Biochemist: The target is a YmaF family protein from Paenibacillus: MFATNCQAHAHAFYGSTSINLGHRHNVRFFTYPVNGGPSDCHFHRFQGITYTQDQHFHRFNGYTGPPVYLPDGSHFHWVDDVVDDEPFEFRGQYYITVTGIPRHRHSFQGRTGPPLGYEPPSW

The starting antibody Fv is: VH: DVQLQESGPGLVKPSQSLSLTCTVTGYSITSSSQENWIRQFPGNELEWMGYILDDDLAYYNPSLKSRISITRDTSKNQFFLQLNPVTTEDTATYYCARFRPKTGYLGYWGQGTLVTVSA VL: DIKMTQSPSLMSASPGEKVTMTCSASSSAGYVYWYQQKPRSSPKPWIYLVSNLASGVPARFSGSGSGTSYSLTISSMEAEDAATYYCQQQKQLPYTFGAGTKLEIK

Predicted starting complex, target first:
């Protein structure tokens, strides 16, 4: 089937944050899926946590931009967002604020990969 | 503030090459960027010419075939248009414009530069 | 290529009149954008993603439509609204614009 609007899909993102307070965090996520049709304007919601760096991580939550279509009929979305400013560490099954680290932010931007029906194998 | 400014020769002879520079201030073209060239003909028709992405891959309007090249120099925060060869039908006002990642529109446009192609 | 056809090519309105102009796509466009252009100026973003107003656009403007049929409406014409309005699709490369609707004040 050639129709691009019949299947639910999502996108992977791999990137790094900006440097702040002498460090950066790696970021990776798989977006929430949506049905993307030729008549639909679609955005993907995403949320997650950064990788740990300097003994903490940040939360993030946002939406992609609209699809950017390529000549082969595939598409990607731009990501341009900011992590939450609260530093966290895991405590067992929960995470808590790291009180010894000042609140700070990092930006992250880039493009997603192509549309996928499932999470990437290396996720 | 974000600003884009086109520069280059205003007069070009047929069969020669048109080269334009877009100089950007107020943001970096190194990431999350999609930089566009658009032209407006006498009679006001707008034509999207192409864009270049942050990985240096460019995508072009097929109407321009292999005559067009869009490149960038991130160290100077500039991107470039080359159209070769030109004919009198390429006479137009040329704009550079930045795609806004979150909304999708061409949110920032230069003032435009008129290029006349004549013998 | 998705062709964008705007109608009318030229129209006039008196202050206070409701103005509606249309943009028709040769196939489903999905992501219609509108730009306003005044003489000797570059186009300005006006409406994005069909119905969202760009920053600084007066609330008297609205956009609507889906599929192949879209419109821009001014609820009450003002002199400053006299300009040319272009619709644009970004569903498919090449991006394409309509030929414009020139709106004049009576």
């Amino acid at each position: 089937m050639f129709a691009t609007n019949c299947q639910a899909h999502a996108h992977a993102f791999y990137g790094s944050t900006s440097i702040n307070l002498g460090h950066r965090h790696n970021v990776r996520f798989f977006t929430y899926p949506v049905n993307g049709g030729p008549s639909d304007c679609h955005f993907h919601r995403f949320q997650g946590i950064t990788y740990t760096q300097d003994q903490h991580f940040h939360r993030f939550n946002g939406y992609t931009g609209p699809p950017v279509y390529l000549p082969d009929g595939s598409h990607f979305h731009w990501v341009d967002d900011v992590v939450d400013d609260e530093p966290f560490e895991f405590r067992g099954q929960y995470y808590i604020t790291v009180t010894g680290i000042p609140r700070h932010r990092h930006s992250f931007q880039g493009r997603t990969g192509p549309p996928l029906g499932y999470e990437p194998p290396s996720w | 503030d974000v600003q884009l400014q086109e520069s280059g020769p205003g007069l070009v002879k047929p069969s020669q090459s048109l080269s334009l520079t877009c100089t950007v201030t107020g943001y970096s073209i190194t990431s999350s960027s999609q930089e566009n060239w658009i032209r407006q003909f006498p009679g006001n028709e707008l034509e999207w010419m192409g864009y270049i992405l942050d990985d240096d891959l460019a995508y072009y309007n097929p109407s321009l075939k292999s005559r067009i090249s869009i490149t960038r120099d991130t160290s100077k925060n500039q991107f470039f248009l080359q159209l070769n060869p030109v004919t009198t039908e390429d006479t137009a006002t040329y704009y550079c414009a930045r795609f806004r990642p979150k909304t999708g529109y061409l949110g920032y446009w230069g003032q435009g530069t008129l290029v006349t192609v004549s013998a | 290529d998705i062709k964008m056809t705007q109608s009318p090519s030229l129209m006039s309105a008196s202050p206070g009149e409701k103005v509606t102009m249309t943009c028709s796509a040769s196939s489903s466009a999905g992501y219609v954008y509108w730009y306003q252009q005044k003489p000797r100026s570059s186009p300005k973003p006006w409406i994005y993603l069909v119905s969202n107003l760009a920053s600084g656009v007066p609330a008297r403007f609205s956009g609507s439509g889906s599929g192949t049929s879209y419109s821009l409406t001014i609820s009450s014409m003002e002199a400053e609204d006299a300009a040319t309005y272009y619709c644009q699709q970004q569903k498919q490369l090449p991006y394409t614009f309509g030929a414009g609707t020139k709106l004049e004040i009576k």

Structural biologist: Every structure and outcome here is predicted by a model, not measured in an experiment.

Biochemist: Numbering each chain sequentially, the first step is VH S33W in CDR-H1. What does it do?

Structural biologist: The serine only grazes target W78. With tryptophan, predicted binding is about the same. The ring lies against target D80 and Q109, but the added contact brings no clear benefit, so the parent sequence stays.

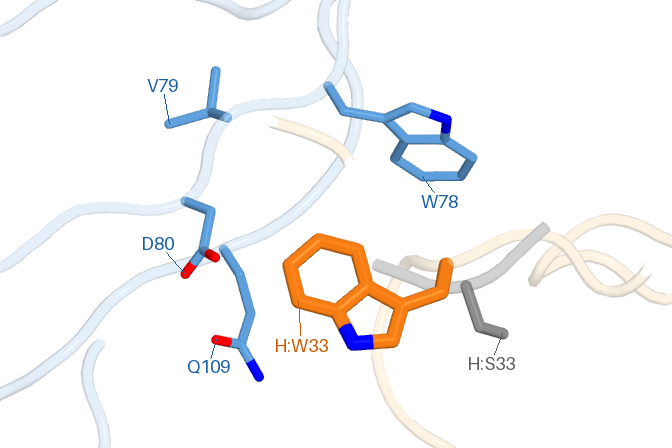
VH S33W near target W78, D80 and Q109, with the old side chain gray, the new one orange and target residues blue. Throughout, dashed lines are the polar contacts of just the one model drawn; some don't hold up in repeat predictions, and the text doesn't count them.

Biochemist: And VH S31D, in the same loop?

Structural biologist: This serine brushes target Q109. The mutant is about as likely to bind, by the model. Aspartate hydrogen-bonds to that glutamine, perhaps merely replacing bonds to water.

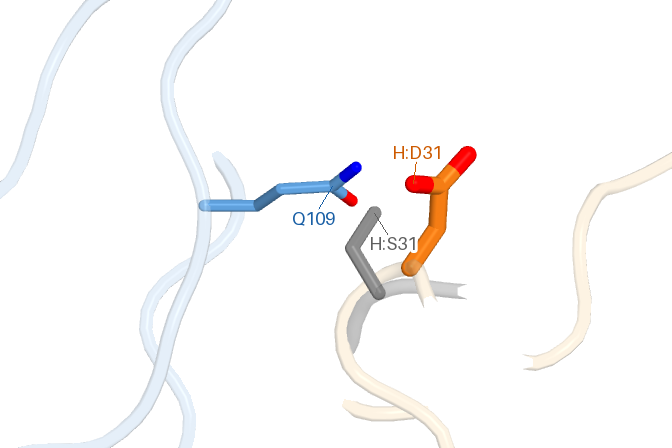
VH S31D beside target Q109.

Biochemist: What about VL K91L in CDR-L3?

Structural biologist: The lysine rests against target Y69. Predicted binding is essentially unchanged. Leucine keeps that contact and adds target S39, suggesting the positive charge is dispensable.

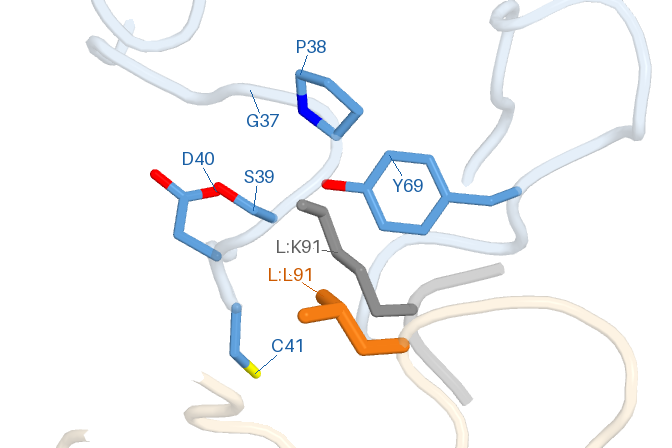
VL K91L with target S39, Y69 and nearby residues.

Biochemist: What happens with VH S31G?

Structural biologist: Serine's light touch on target Q109 is at stake, and predicted binding holds steady. Glycine makes no lasting contact, so this side chain probably contributes little.

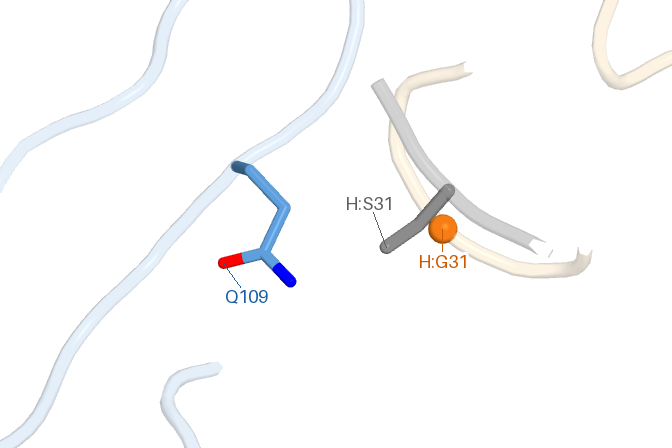
VH S31G beside target Q109.

Biochemist: How do VH Y51T, VH T103I and VL Y33F fare together?

Structural biologist: VH Y51 in CDR-H2 skims target V68, Y69 and L70, while the others, in CDR-H3 and CDR-L1, skim target P66. The complex is predicted to be about as stable. Only the isoleucine retains its faint contact, so all three positions look peripheral.

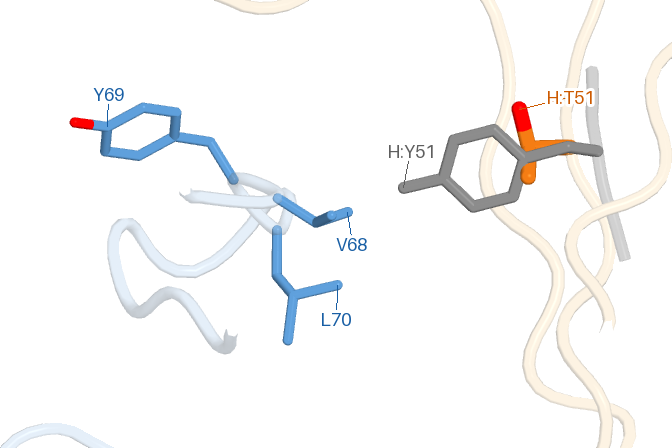
VH Y51T near target V68, Y69 and L70.

Biochemist: Next come VH S33G, F99N and P101L.

Structural biologist: All three original residues meet target W78: the serine faintly, the two CDR-H3 residues closely. VH F99 also contacts target V68. This step is predicted to stabilize the complex, and the mutant becomes the parent sequence.

Leucine spans target W78, D80 and Q109, glycine still grazes the tryptophan, and asparagine has no steady contact. Nearby, VH Q34 now presses against target V68 and W78, and VH S32 against target G110. Leucine's longer nonpolar side chain may cover the tryptophan better while CDR-H1 settles closer, but no single mutation can take the credit.

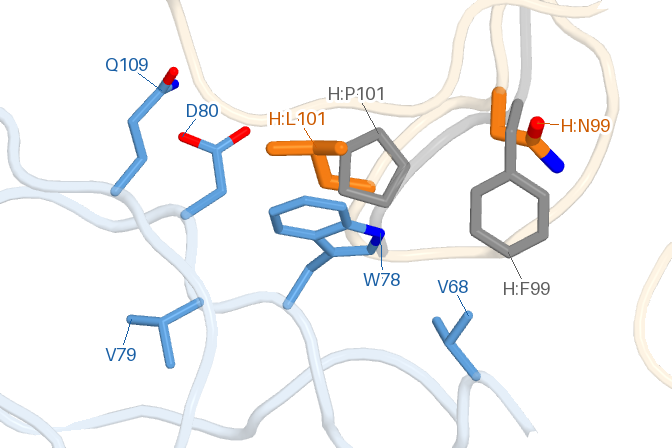
VH P101L and F99N with target V68, W78, D80 and Q109.

Biochemist: On that background, what does VL K91N do?

Structural biologist: The lysine now sits at the fringe of target P38, S39 and Y69. Predicted binding hardly moves. Asparagine brushes the latter two, consistent with a tolerant edge position.

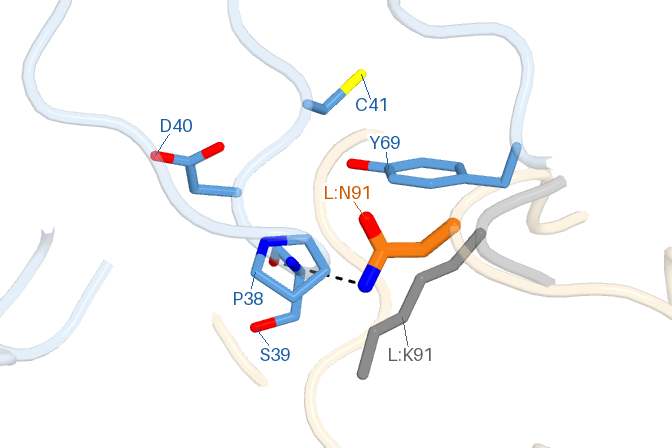
VL K91N near target P38, S39 and Y69.

Biochemist: And VH D55Y and L101G with VL L93M?

Structural biologist: VH D55 in CDR-H2 forms a salt bridge with target R111, VH L101 covers target W78, D80 and Q109, and VL L93 in CDR-L3 meets target P71. The combination is far less likely to bind, by the model.

Tyrosine only grazes the arginine, and glycine the tryptophan, while methionine keeps the proline contact. VH S32 also loses its hydrogen bond to the target G110 backbone. Losing both a charge pair and nonpolar cover is a plausible cause, though their shares cannot be separated.

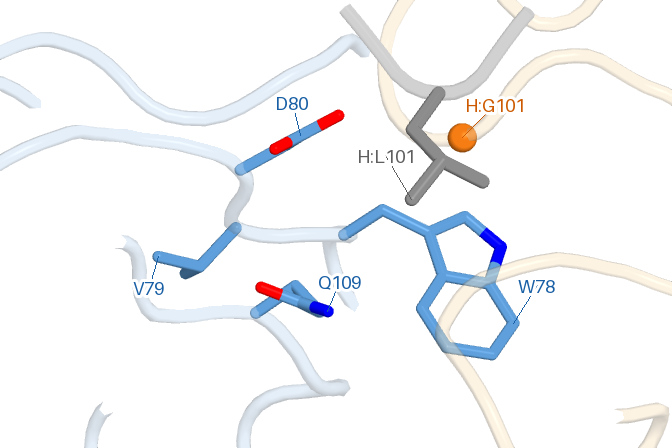
VH L101G with target W78, D80 and Q109.

Biochemist: What of VH S31N, Q34V and Y51F?

Structural biologist: VH Q34 in CDR-H1 contacts target V68 and W78, hydrogen-bonding to the latter. The serine lightly touches target Q109, and the tyrosine target V68 and Y69. Predicted binding stays level. Valine still lies against the tryptophan and the other two remain marginal, so that hydrogen bond seems replaceable.

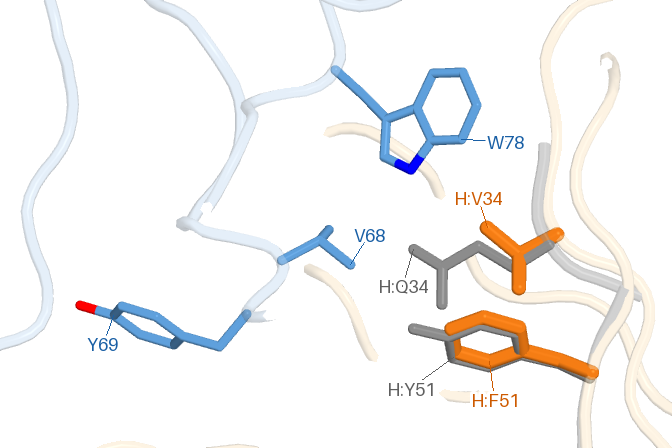
VH Q34V and Y51F near target V68, Y69 and W78.

Biochemist: How about VH L101Y with VL S28K and Y33H?

Structural biologist: The leucine sits on target W78, D80 and Q109, while the two CDR-L1 residues skim target S39 and P66, respectively. This step is predicted to destabilize the complex greatly.

Tyrosine keeps target W78 and D80, even hydrogen-bonding to the aspartate's backbone, but loses target Q109. Neither new VL residue holds a contact, and VH S32 and Q34 lose packing. The bulky ring may displace CDR-H1, although the VL mutations could also contribute.

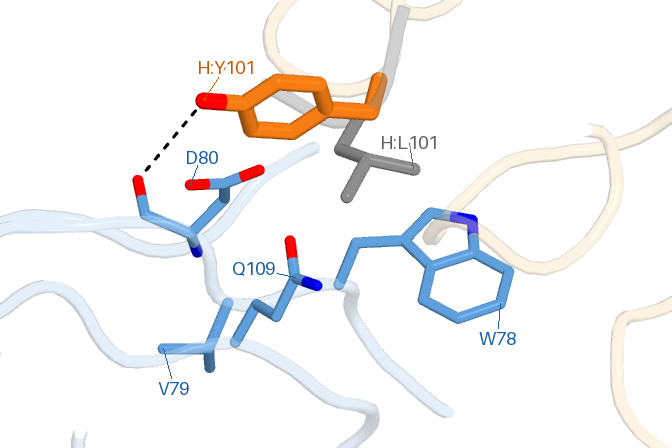
VH L101Y with target W78, D80 and Q109.

Biochemist: What does VL L93F do alone?

Structural biologist: Leucine leans on target P71. The model finds binding about equally likely. Phenylalanine keeps that contact and adds target L70, so leucine probably supplies enough nonpolar surface already.

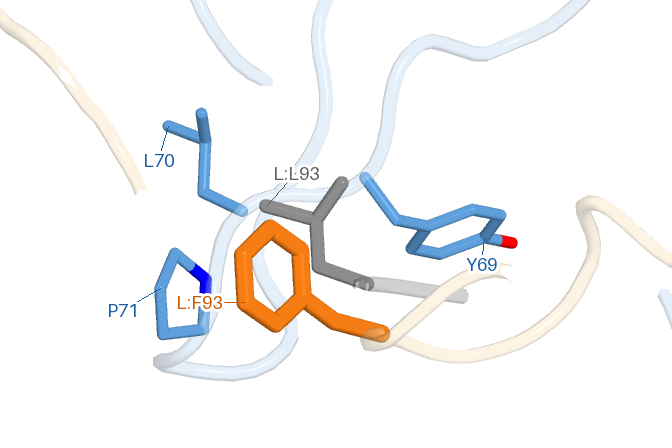
VL L93F near target Y69, L70 and P71.

Biochemist: And VH L53M in CDR-H2?

Structural biologist: This leucine lies against target F76 and R111. Predicted binding is improved, and the mutation joins the parent sequence. Methionine keeps both contacts and also reaches target W78, although VH Q34 loses target V68. The flexible, unbranched side chain probably fits the two aromatic rings better.

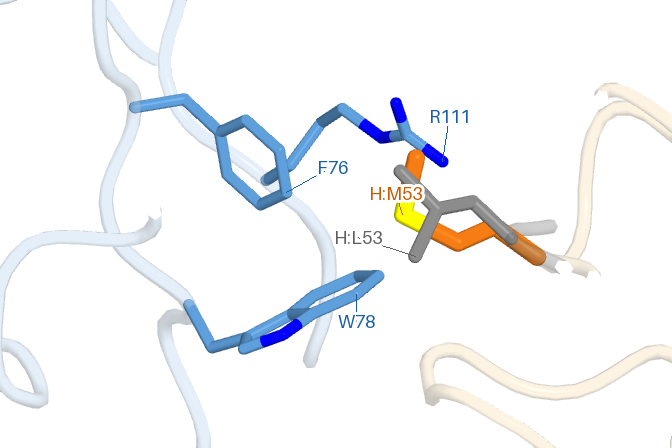
VH L53M with target F76, W78 and R111.

Biochemist: What follows from VH S31G and S32A with VL K91N?

Structural biologist: VH S32 nestles against target W78 and Q109, with hydrogen bonds to target Q109 and G110. VH S31 grazes target Q109, and VL K91 now contacts target P38. There is no clear change in predicted binding. Glycine and asparagine make only faint contacts. Alanine loses the hydrogen bonds but fits against all three of serine's partners, suggesting that small size matters more than the hydroxyl.

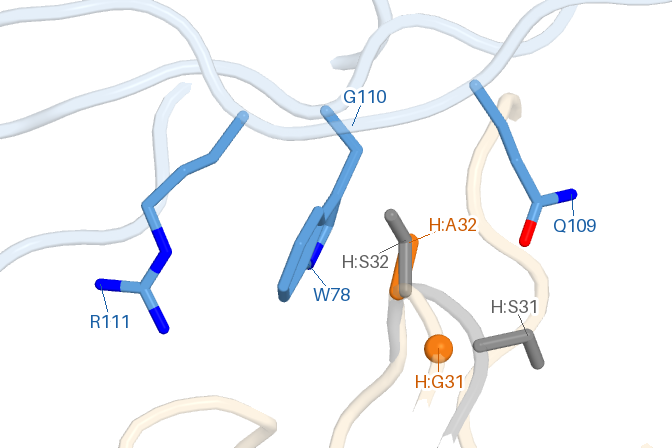
VH S32A and S31G near target W78, Q109 and G110.

Biochemist: What about VH K102Y in CDR-H3?

Structural biologist: The lysine lies along target D80 and forms a salt bridge with target D81. Predicted binding is reduced, so lysine stays. Tyrosine contacts target Y63 instead, which apparently cannot make up for losing a positive charge beside two aspartates.

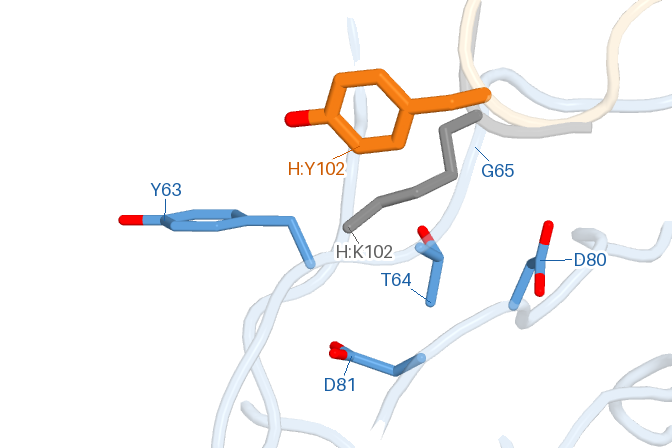
VH K102Y with target Y63, D80 and D81.

Biochemist: Which design comes out best overall?

Structural biologist: The one carrying VH S33G, L53M, F99N and P101L: VH: DVQLQESGPGLVKPSQSLSLTCTVTGYSITSSGQENWIRQFPGNELEWMGYIMDDDLAYYNPSLKSRISITRDTSKNQFFLQLNPVTTEDTATYYCARNRLKTGYLGYWGQGTLVTVSA VL: DIKMTQSPSLMSASPGEKVTMTCSASSSAGYVYWYQQKPRSSPKPWIYLVSNLASGVPARFSGSGSGTSYSLTISSMEAEDAATYYCQQQKQLPYTFGAGTKLEIK

By the model, it is more likely to bind than the starting Fv, with moderate confidence in its interface.

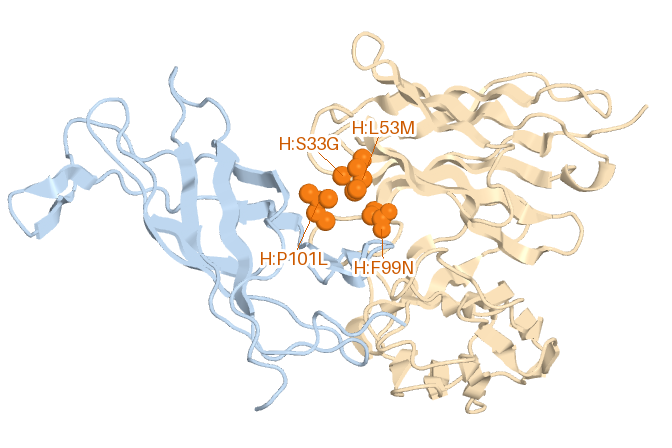
The whole final complex, with the target pale blue, the binder pale orange and side chains that differ from the start as orange spheres.

Biochemist: So what does this target want from a binder?

Structural biologist: The predictions favor nonpolar cover around target W78, from methionine at VH 53 and probably leucine at VH 101, with a small residue at VH 32 and glutamine or valine at VH 34 alongside. They also favor complementary charges on either side: VH D54 and D55 facing target R111, and VH K102 facing target D81.

VH Y59 and VL L93 cover target P71, while VL Y31 and L49 meet the loop around target C41. Of those four only VL 93 is varied, and VH D54 is also untested. Extra contacts at VH 31, VH 33, VL 91 or VL 93 bring no clear predicted gain.

The predictions argue against trading VH K102 for tyrosine. Less certainly, because these mutations come in groups, they also disfavor glycine or tyrosine at VH 101 and losing the acid at VH 55.